Student: A phenylalanine on a helix stands out at this site on the Pseudomonas DUF4376 domain-containing protein. How does the starting nanobody meet it?

Target: MTAMKYYVSNDGRYLGGWDANPPPGAIEVPSAPDDARQLWLGDSWGEVPSAPVTSLDIDIERDRRIDAGVEFQGLLFQSRATDRENIAGAAQLGFMAVVAGAEANDLRWSNPDQDFAWIASDNSLVPMDAQTVVAFGKTAAERKQALIFAARQLKDMEPIPADYTDDKWWP

Starting nanobody: QLQLVESGGGLVQAGGSMRLSCAASGSISGRVMGWHRQAPGKQRELVAAIYDGLTLYDDSVKGRFTISRDNTKNTVYLQMNSLKVEDTAVYYCARQVFRNSRWDYWGQGTQVTVSS

In silico complex, binder last:
Amino acid sequence: MTAMKYYVSNDGRYLGGWDANPPPGAIEVPSAPDDARQLWLGDSWGEVPSAPVTSLDIDIERDRRIDAGVEFQGLLFQSRATDRENIAGAAQLGFMAVVAGAEANDLRWSNPDQDFAWIASDNSLVPMDAQTVVAFGKTAAERKQALIFAARQLKDMEPIPADYTDDKWWP
Amino acid sequence: QLQLVESGGGLVQAGGSMRLSCAASGSISGRVMGWHRQAPGKQRELVAAIYDGLTLYDDSVKGRFTISRDNTKNTVYLQMNSLKVEDTAVYYCARQVFRNSRWDYWGQGTQVTVSS
């Protein structure tokens, strides 16, 4: 069984608790802060901010998670705004190929001279036939939608939880 | 066996509108659904296809036809606006086997006749 571990960024910003696979470059700390906005000072947490958590704080966390990657078939893929545009475009092209009769395992559906592949976050090349690209696009779109709805639920709470960055609040 | 039943066809004047429905006897969620048509003396051709939020239209119908679906009713729709005489055809609902990209289930068709 894996114990929950807590992490900060290089500048001391709390990233959350993970039982596995923390963000790259995350620095482990001995405890979670009482408020996700507290900064890690190297040996202790700084002061709790006096202002309550706002809807803007939630939007920032939502967007951070949207941009942090999408898991598909056991691999993590980049999902920043340009990546999401590229994924949606590739999914539309894959759908056109599927409707036109592209066969499973045909890696040349997009270009007859070159196998189609996507680069995962670890820089590995992932071959994708047209059906897989369409499924990838669906997965990316559904993840973004799930994060948007989770943020809406948090914003509707009174008060908005101070631990809003904990994974328990997010899909 | 999955059955697809089209309805909503008939006679309409040019410039008019018509909505076709395709009721499926089983789930269509996660499936590529499409409308095809066959005019007299011509080969069957794809008109529109849908998969979740993705749609595709033949160039001859873009801006006039809209494909949609309701997964809770297992029904696919084709809204046809600004109809032209050349849209006259038997319209078929079909489902693709996603993994092999073949249209494996077909309805019996519904006649659409556009009069001048």

Tutor: That is target Phe95, which forms a hydrophobic patch with Met96, Val98, Val99 and Val134. The binder's CDR1 and CDR2 loops gather around the ring, while CDR3 covers target Val98 and Gln131. Numbering is sequential along each chain, with no antibody scheme. All structures and outcomes here are computed predictions, and none reflects a measured affinity.

Student: What happens with the binder replacements p.Val32Tyr, p.Leu56Ile and p.Gln96Asp?

Tutor: Predicted affinity is far lower than for the start, our baseline. Originally, binder Val32 and Leu56 rest against target Phe95, and Gln96 hydrogen-bonds to the backbone of target Val98. Tyrosine might crowd the patch, but the variant has no reliable pose to show it.

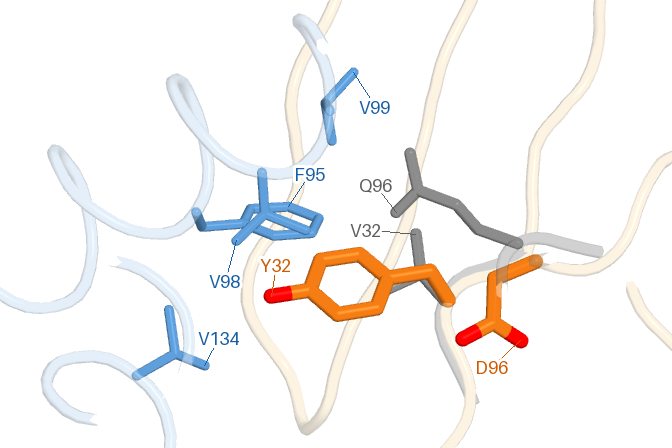
Replacements p.Val32Tyr and p.Gln96Asp overlaid on the baseline pose near target Phe95 and Val98, with old side chains gray, new ones orange and target residues blue. Only one of the repeated predictions is pictured each time, with dashes for its possible hydrogen bonds; only those that persist from model to model count as bonds in the text.

Student: And p.Tyr51His, p.Asp52Lys and p.Asn100Tyr?

Tutor: This variant scores far below the baseline. Binder Tyr51 normally touches target Phe95 and Val134, and Asp52 forms a salt bridge with target Lys138. Reversing that charge could cause repulsion, though the new contacts are uncertain.

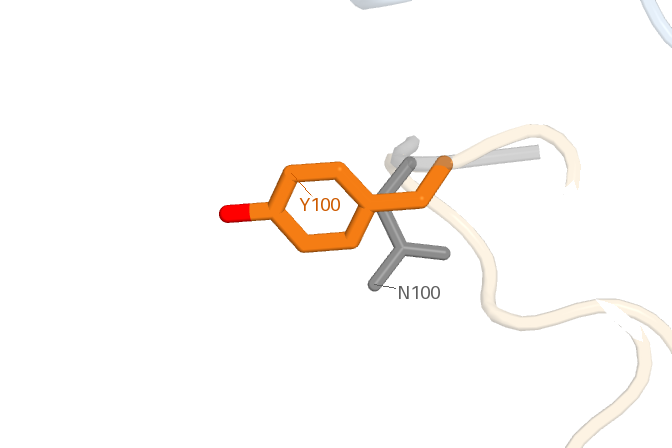
Replacement p.Asn100Tyr overlaid on the baseline pose, with no target residue near enough to draw.

Student: What about p.Ala49Met, p.Ile50Phe and p.Ser101Met?

Tutor: Predicted affinity is much lower, with no dependable placement. Binder Ala49 sits against target Val99, and Ser101 hydrogen-bonds to target Gln131 and the backbone of Val98 and Ala102. Both small residues may occupy spaces too tight for methionine.

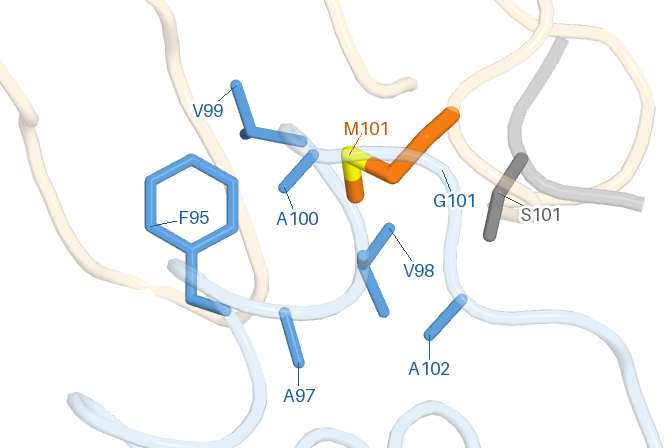
Replacement p.Ser101Met overlaid on the baseline pose near target Val98, Gly101 and Ala102.

Student: How do p.Val32Ala, p.Thr55Val and p.Ser101Gly fare?

Tutor: They score far below the baseline. Alanine may lose binder Val32's contact with target Phe95, and glycine lacks serine's hydroxyl. Binder Thr55 bonds to target Gln92 through its backbone, which valine retains. Without a trustworthy pose, the cause stays open.

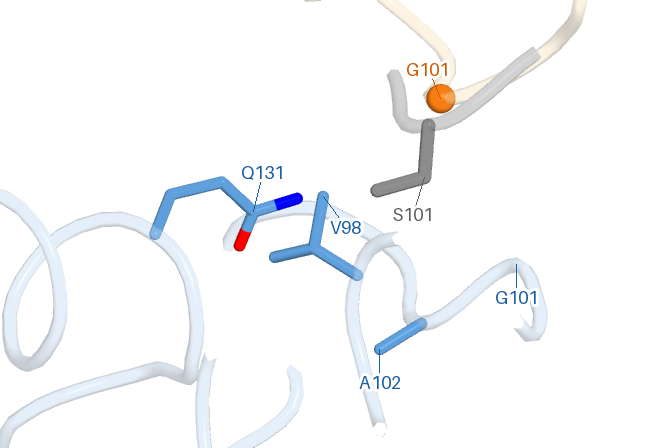
Replacement p.Ser101Gly overlaid on the baseline pose beside target Val98, Ala102 and Gln131.

Student: What do p.Ala49Tyr and p.Leu54Ser do in CDR2?

Tutor: They lower predicted affinity sharply. Tyrosine may be too bulky where alanine meets target Val99, while serine removes a hydrophobic side chain lying against target Gln92 and Phe95. Both are inferences, since the variant cannot be placed confidently.

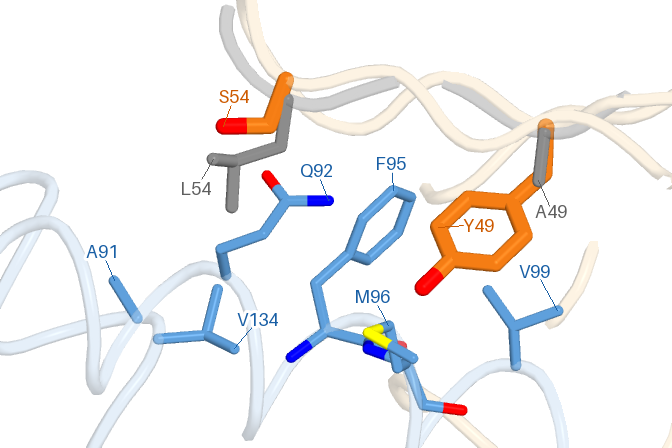
Replacements p.Leu54Ser and p.Ala49Tyr overlaid on the baseline pose near target Gln92, Phe95 and Val99.

Student: And p.Tyr51Lys, p.Leu56Val and p.Ser101Gly?

Tutor: The variant scores far below the baseline, which is still the start. Its pose is unresolved, but lysine would bring charge beside target Phe95, and valine might not match binder Leu56's reach across target Phe95, Met96 and Val99.

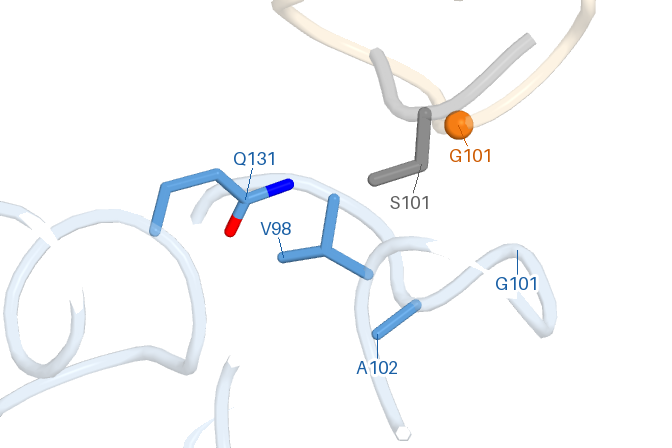
Replacement p.Ser101Gly superimposed on the baseline pose near target Val98, Gly101 and Gln131.

Student: What about p.Phe98Trp and p.Asn100Arg in CDR3?

Tutor: Predicted affinity is higher, and both enter the baseline. Tryptophan keeps phenylalanine's contacts with target Val98, Gln131 and Val134, while arginine only grazes target Gly101 and Glu103. Binder Arg99 gains packing against target Ala104 but loses its backbone bond to target Gln131, and binder Gln96 stops packing against target Val98. These mixed changes do not clearly explain the gain.

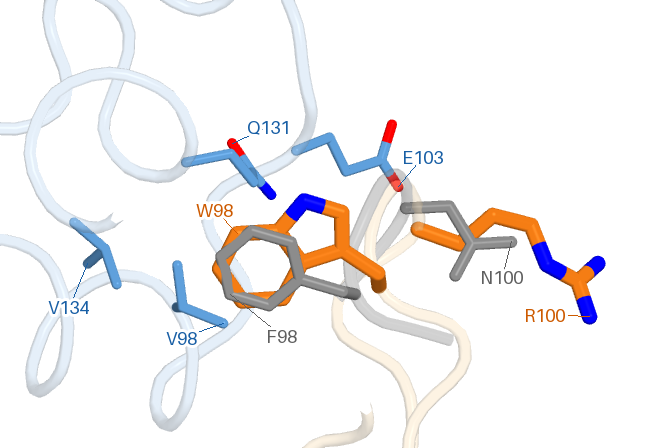
Replacements p.Phe98Trp and p.Asn100Arg with target Val98, Glu103, Gln131 and Val134.

Student: What comes of p.Gln96Leu, p.Trp98Phe and p.Ser101Gly?

Tutor: This variant scores above the baseline and replaces it. Binder Leu96 trades a hydrogen bond to the target backbone for packing against target Val98 and Val99, plausibly a better match for those nonpolar side chains. The restored Phe98 keeps tryptophan's contacts, and binder Gly101 gives up serine's hydrogen bonds. Glycine is therefore tolerated in this setting, though no single replacement can take the credit.

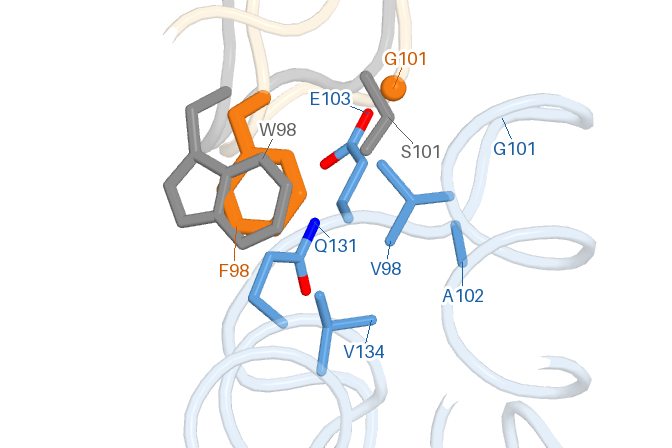
Replacements p.Trp98Phe and p.Ser101Gly with target Val98, Ala102, Gln131 and Val134.

Student: And p.Gly30Asp, p.Tyr51Leu and p.Arg99Glu?

Tutor: Together they give higher predicted affinity and are carried forward. In CDR1, Asp30 forms a salt bridge with target Lys138, where glycine has no steady contact. Binder Leu51 keeps target Phe95 but loses Val134. Binder Glu99, like arginine, lies against target Ala104 and bonds to it backbone to backbone. The added charge pair is a plausible contributor.

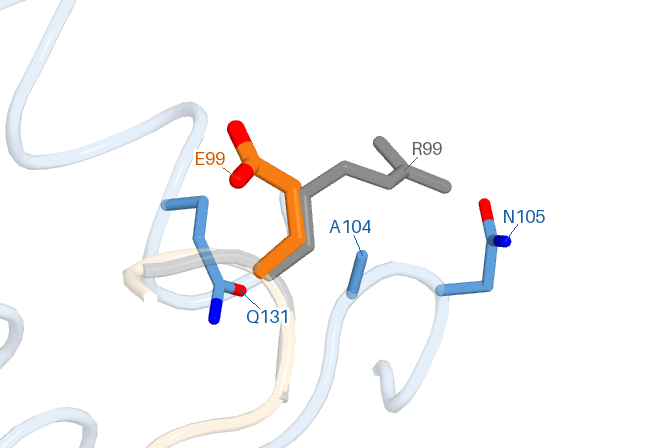
Replacement p.Arg99Glu with target Ala104, Asn105 and Gln131.

Student: How about p.Leu51Tyr, p.Leu96Ala and p.Glu99Tyr?

Tutor: They score far below the new baseline and yield no reliable pose. Earlier baselines accommodate binder Tyr51, so suspicion falls more on alanine's short reach toward target Val98 and Val99, or on a bulky ring beside target Ala104.

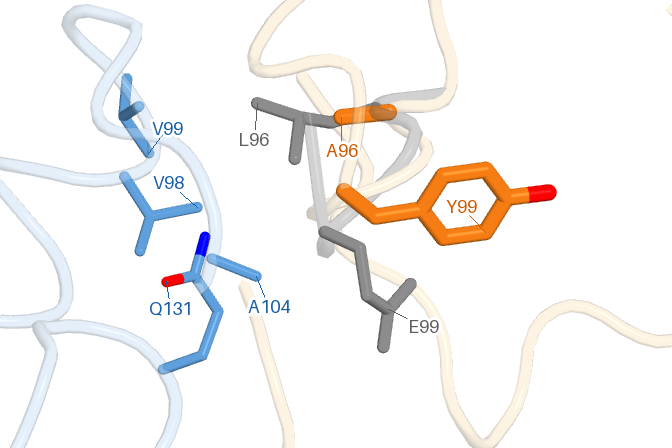
Replacements p.Glu99Tyr and p.Leu96Ala overlaid on the baseline pose near target Val98, Val99 and Ala104.

Student: What happens with p.Leu54Tyr and p.Leu96Met?

Tutor: Predicted affinity is far lower. Binder Tyr54 keeps leucine's contact with target Phe95 and adds Ala91, Gln92 and Val134, while binder Met96 still meets target Val98 and Val99. The contacts do not explain the drop: touching more of the target need not mean fitting better.

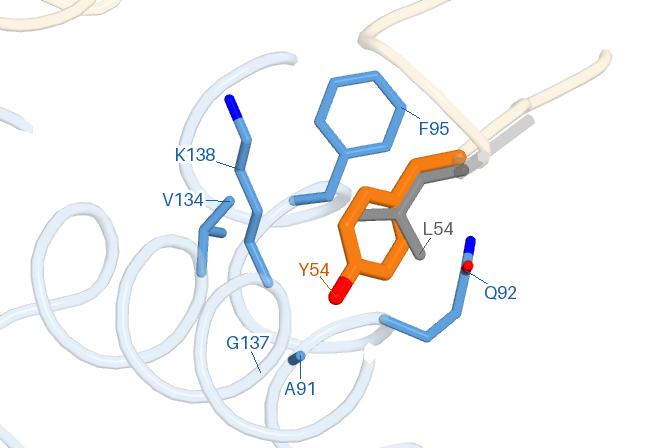
Replacement p.Leu54Tyr with target Ala91, Gln92, Phe95 and Val134.

Student: And p.Ser29Ile, p.Leu56Val and p.Gly101Ser?

Tutor: This combination scores far below the baseline, and its placement is uncertain. Binder Ser29 has no steady contact to lose, and binder Gly101 only brushes the target. Shortening Leu56 may loosen packing on the hydrophobic patch, but that effect is not isolated.

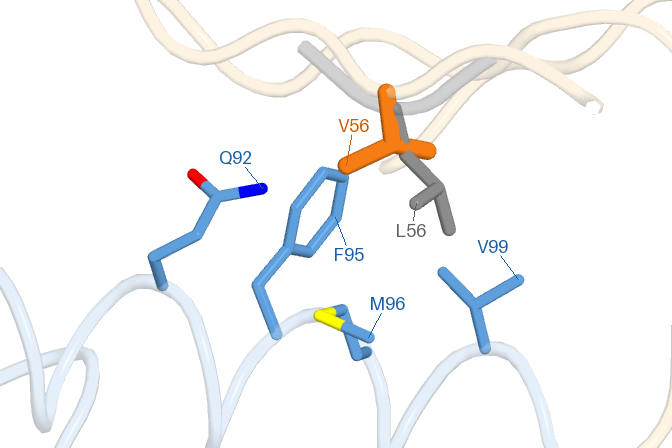
Replacement p.Leu56Val overlaid on the baseline pose near target Phe95, Met96 and Val99.

Student: What of p.Asp30Pro, p.Leu51Ile and p.Phe98Met?

Tutor: Predicted affinity is lower. Proline removes binder Asp30's salt bridge to target Lys138, methionine loses the ring's contact with target Val134, and binder Glu99 no longer packs against target Ala104. Binder Ile51 now reaches target Val134 and Leu54 reaches target Ala91, apparently without compensating.

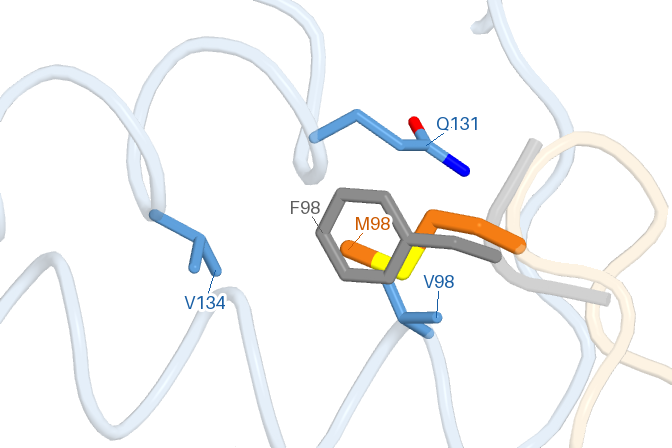
Replacement p.Phe98Met with target Val98, Gln131 and Val134.

Student: How do p.Leu51Tyr, p.Leu56Val and p.Leu96Ala compare?

Tutor: They score far below the baseline. Between them, these binder leucines cover target Phe95, Met96, Val98 and Val99. Shrinking Leu56 and Leu96 probably thins that cover, although there is no dependable pose to inspect.

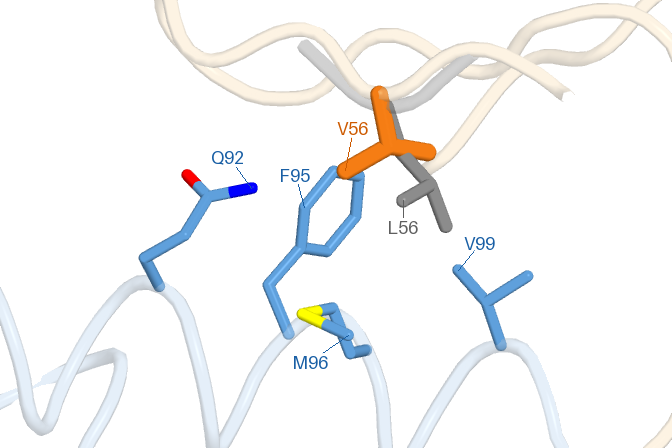
Replacement p.Leu56Val superimposed on the baseline pose beside target Gln92, Phe95, Met96 and Val99.

Student: And p.Leu56Val with p.Leu96Arg?

Tutor: The pair gives much lower predicted affinity. Both positions lose target Val99, although binder Arg96 touches target Val98 and hydrogen-bonds to its backbone. Binder Glu99 also lets go of target Ala104. Binder Ala49 picks up target Val99 and Leu54 gains target Ala91, but these seem poor substitutes for the leucines' packing.

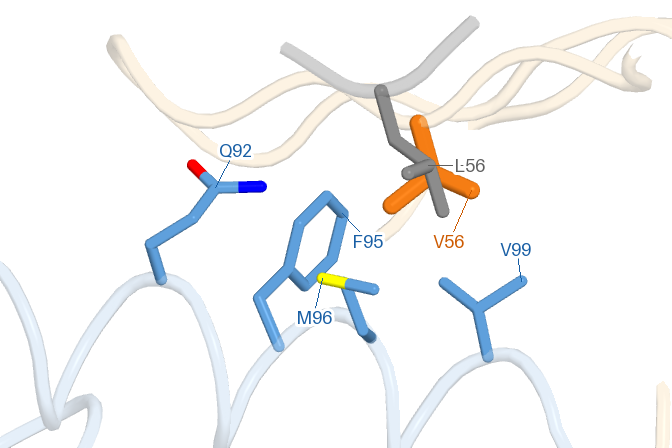
Replacement p.Leu56Val with target Phe95, Met96 and Val99.

Student: What about p.Thr55Tyr and p.Gly101Lys?

Tutor: The variant scores far below the baseline and cannot be placed reliably. Binder Gly101 skims target Val98, Val99 and the adjoining loop, where lysine may not fit. Tyrosine could also disturb binder Thr55's backbone bond to target Gln92.

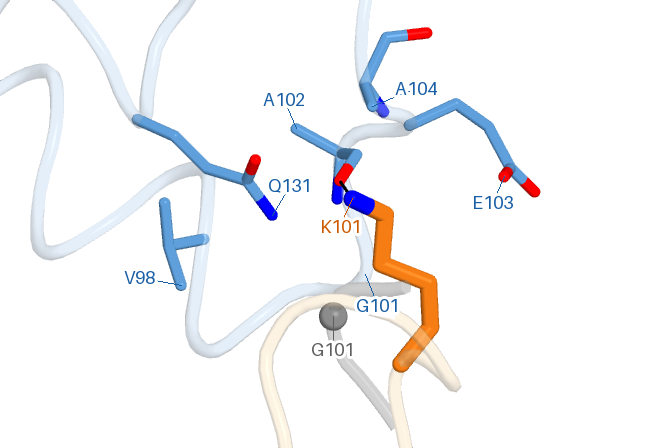
Replacement p.Gly101Lys with target Val98, Gly101, Ala102 and Glu103.

Student: Which design is best overall, and what does this target want?

Tutor: The best carries p.Gly30Asp, p.Tyr51Leu, p.Gln96Leu, p.Arg99Glu, p.Asn100Arg and p.Ser101Gly. It scores far above the start, with a confidently predicted interface.

Its sequence: QLQLVESGGGLVQAGGSMRLSCAASGSISDRVMGWHRQAPGKQRELVAAILDGLTLYDDSVKGRFTISRDNTKNTVYLQMNSLKVEDTAVYYCARLVFERGRWDYWGQGTQVTVSS

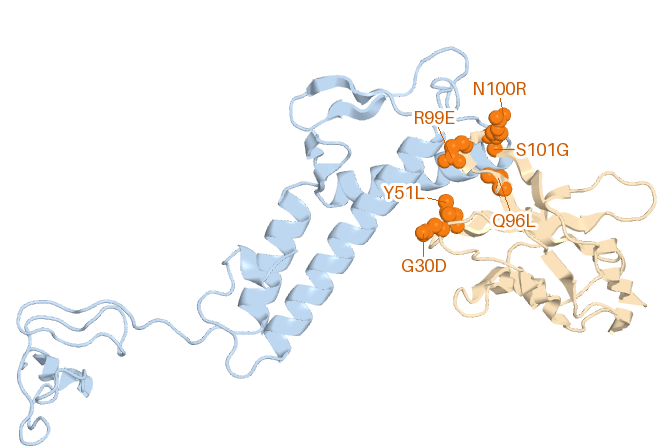
The whole final complex, with the target pale blue, the binder pale orange and side chains that differ from the start as orange spheres.

Tutor: The predictions favor hydrophobic cover for the helical patch. Binder Val32, Leu51, Leu54 and Leu56 surround target Phe95, while binder Leu56, Leu96 and Trp103 meet target Val99. An aromatic ring at binder position 98 spans target Val98, Gln131 and Val134.

At the edges, they favor acidic side chains at binder positions 30 and 52, facing target Lys138, and a small residue at binder position 101. The backbones of binder Thr55, Phe98 and Glu99 hydrogen-bond to target Gln92, Gln131 and Ala104, respectively.

They disfavor variants that shorten binder Leu56 or Leu96, add bulk at binder positions 49, 54 or 101, or put positive charge against the hydrophobic patch or target Lys138. Every variant combines replacements, so each of these preferences remains an inference.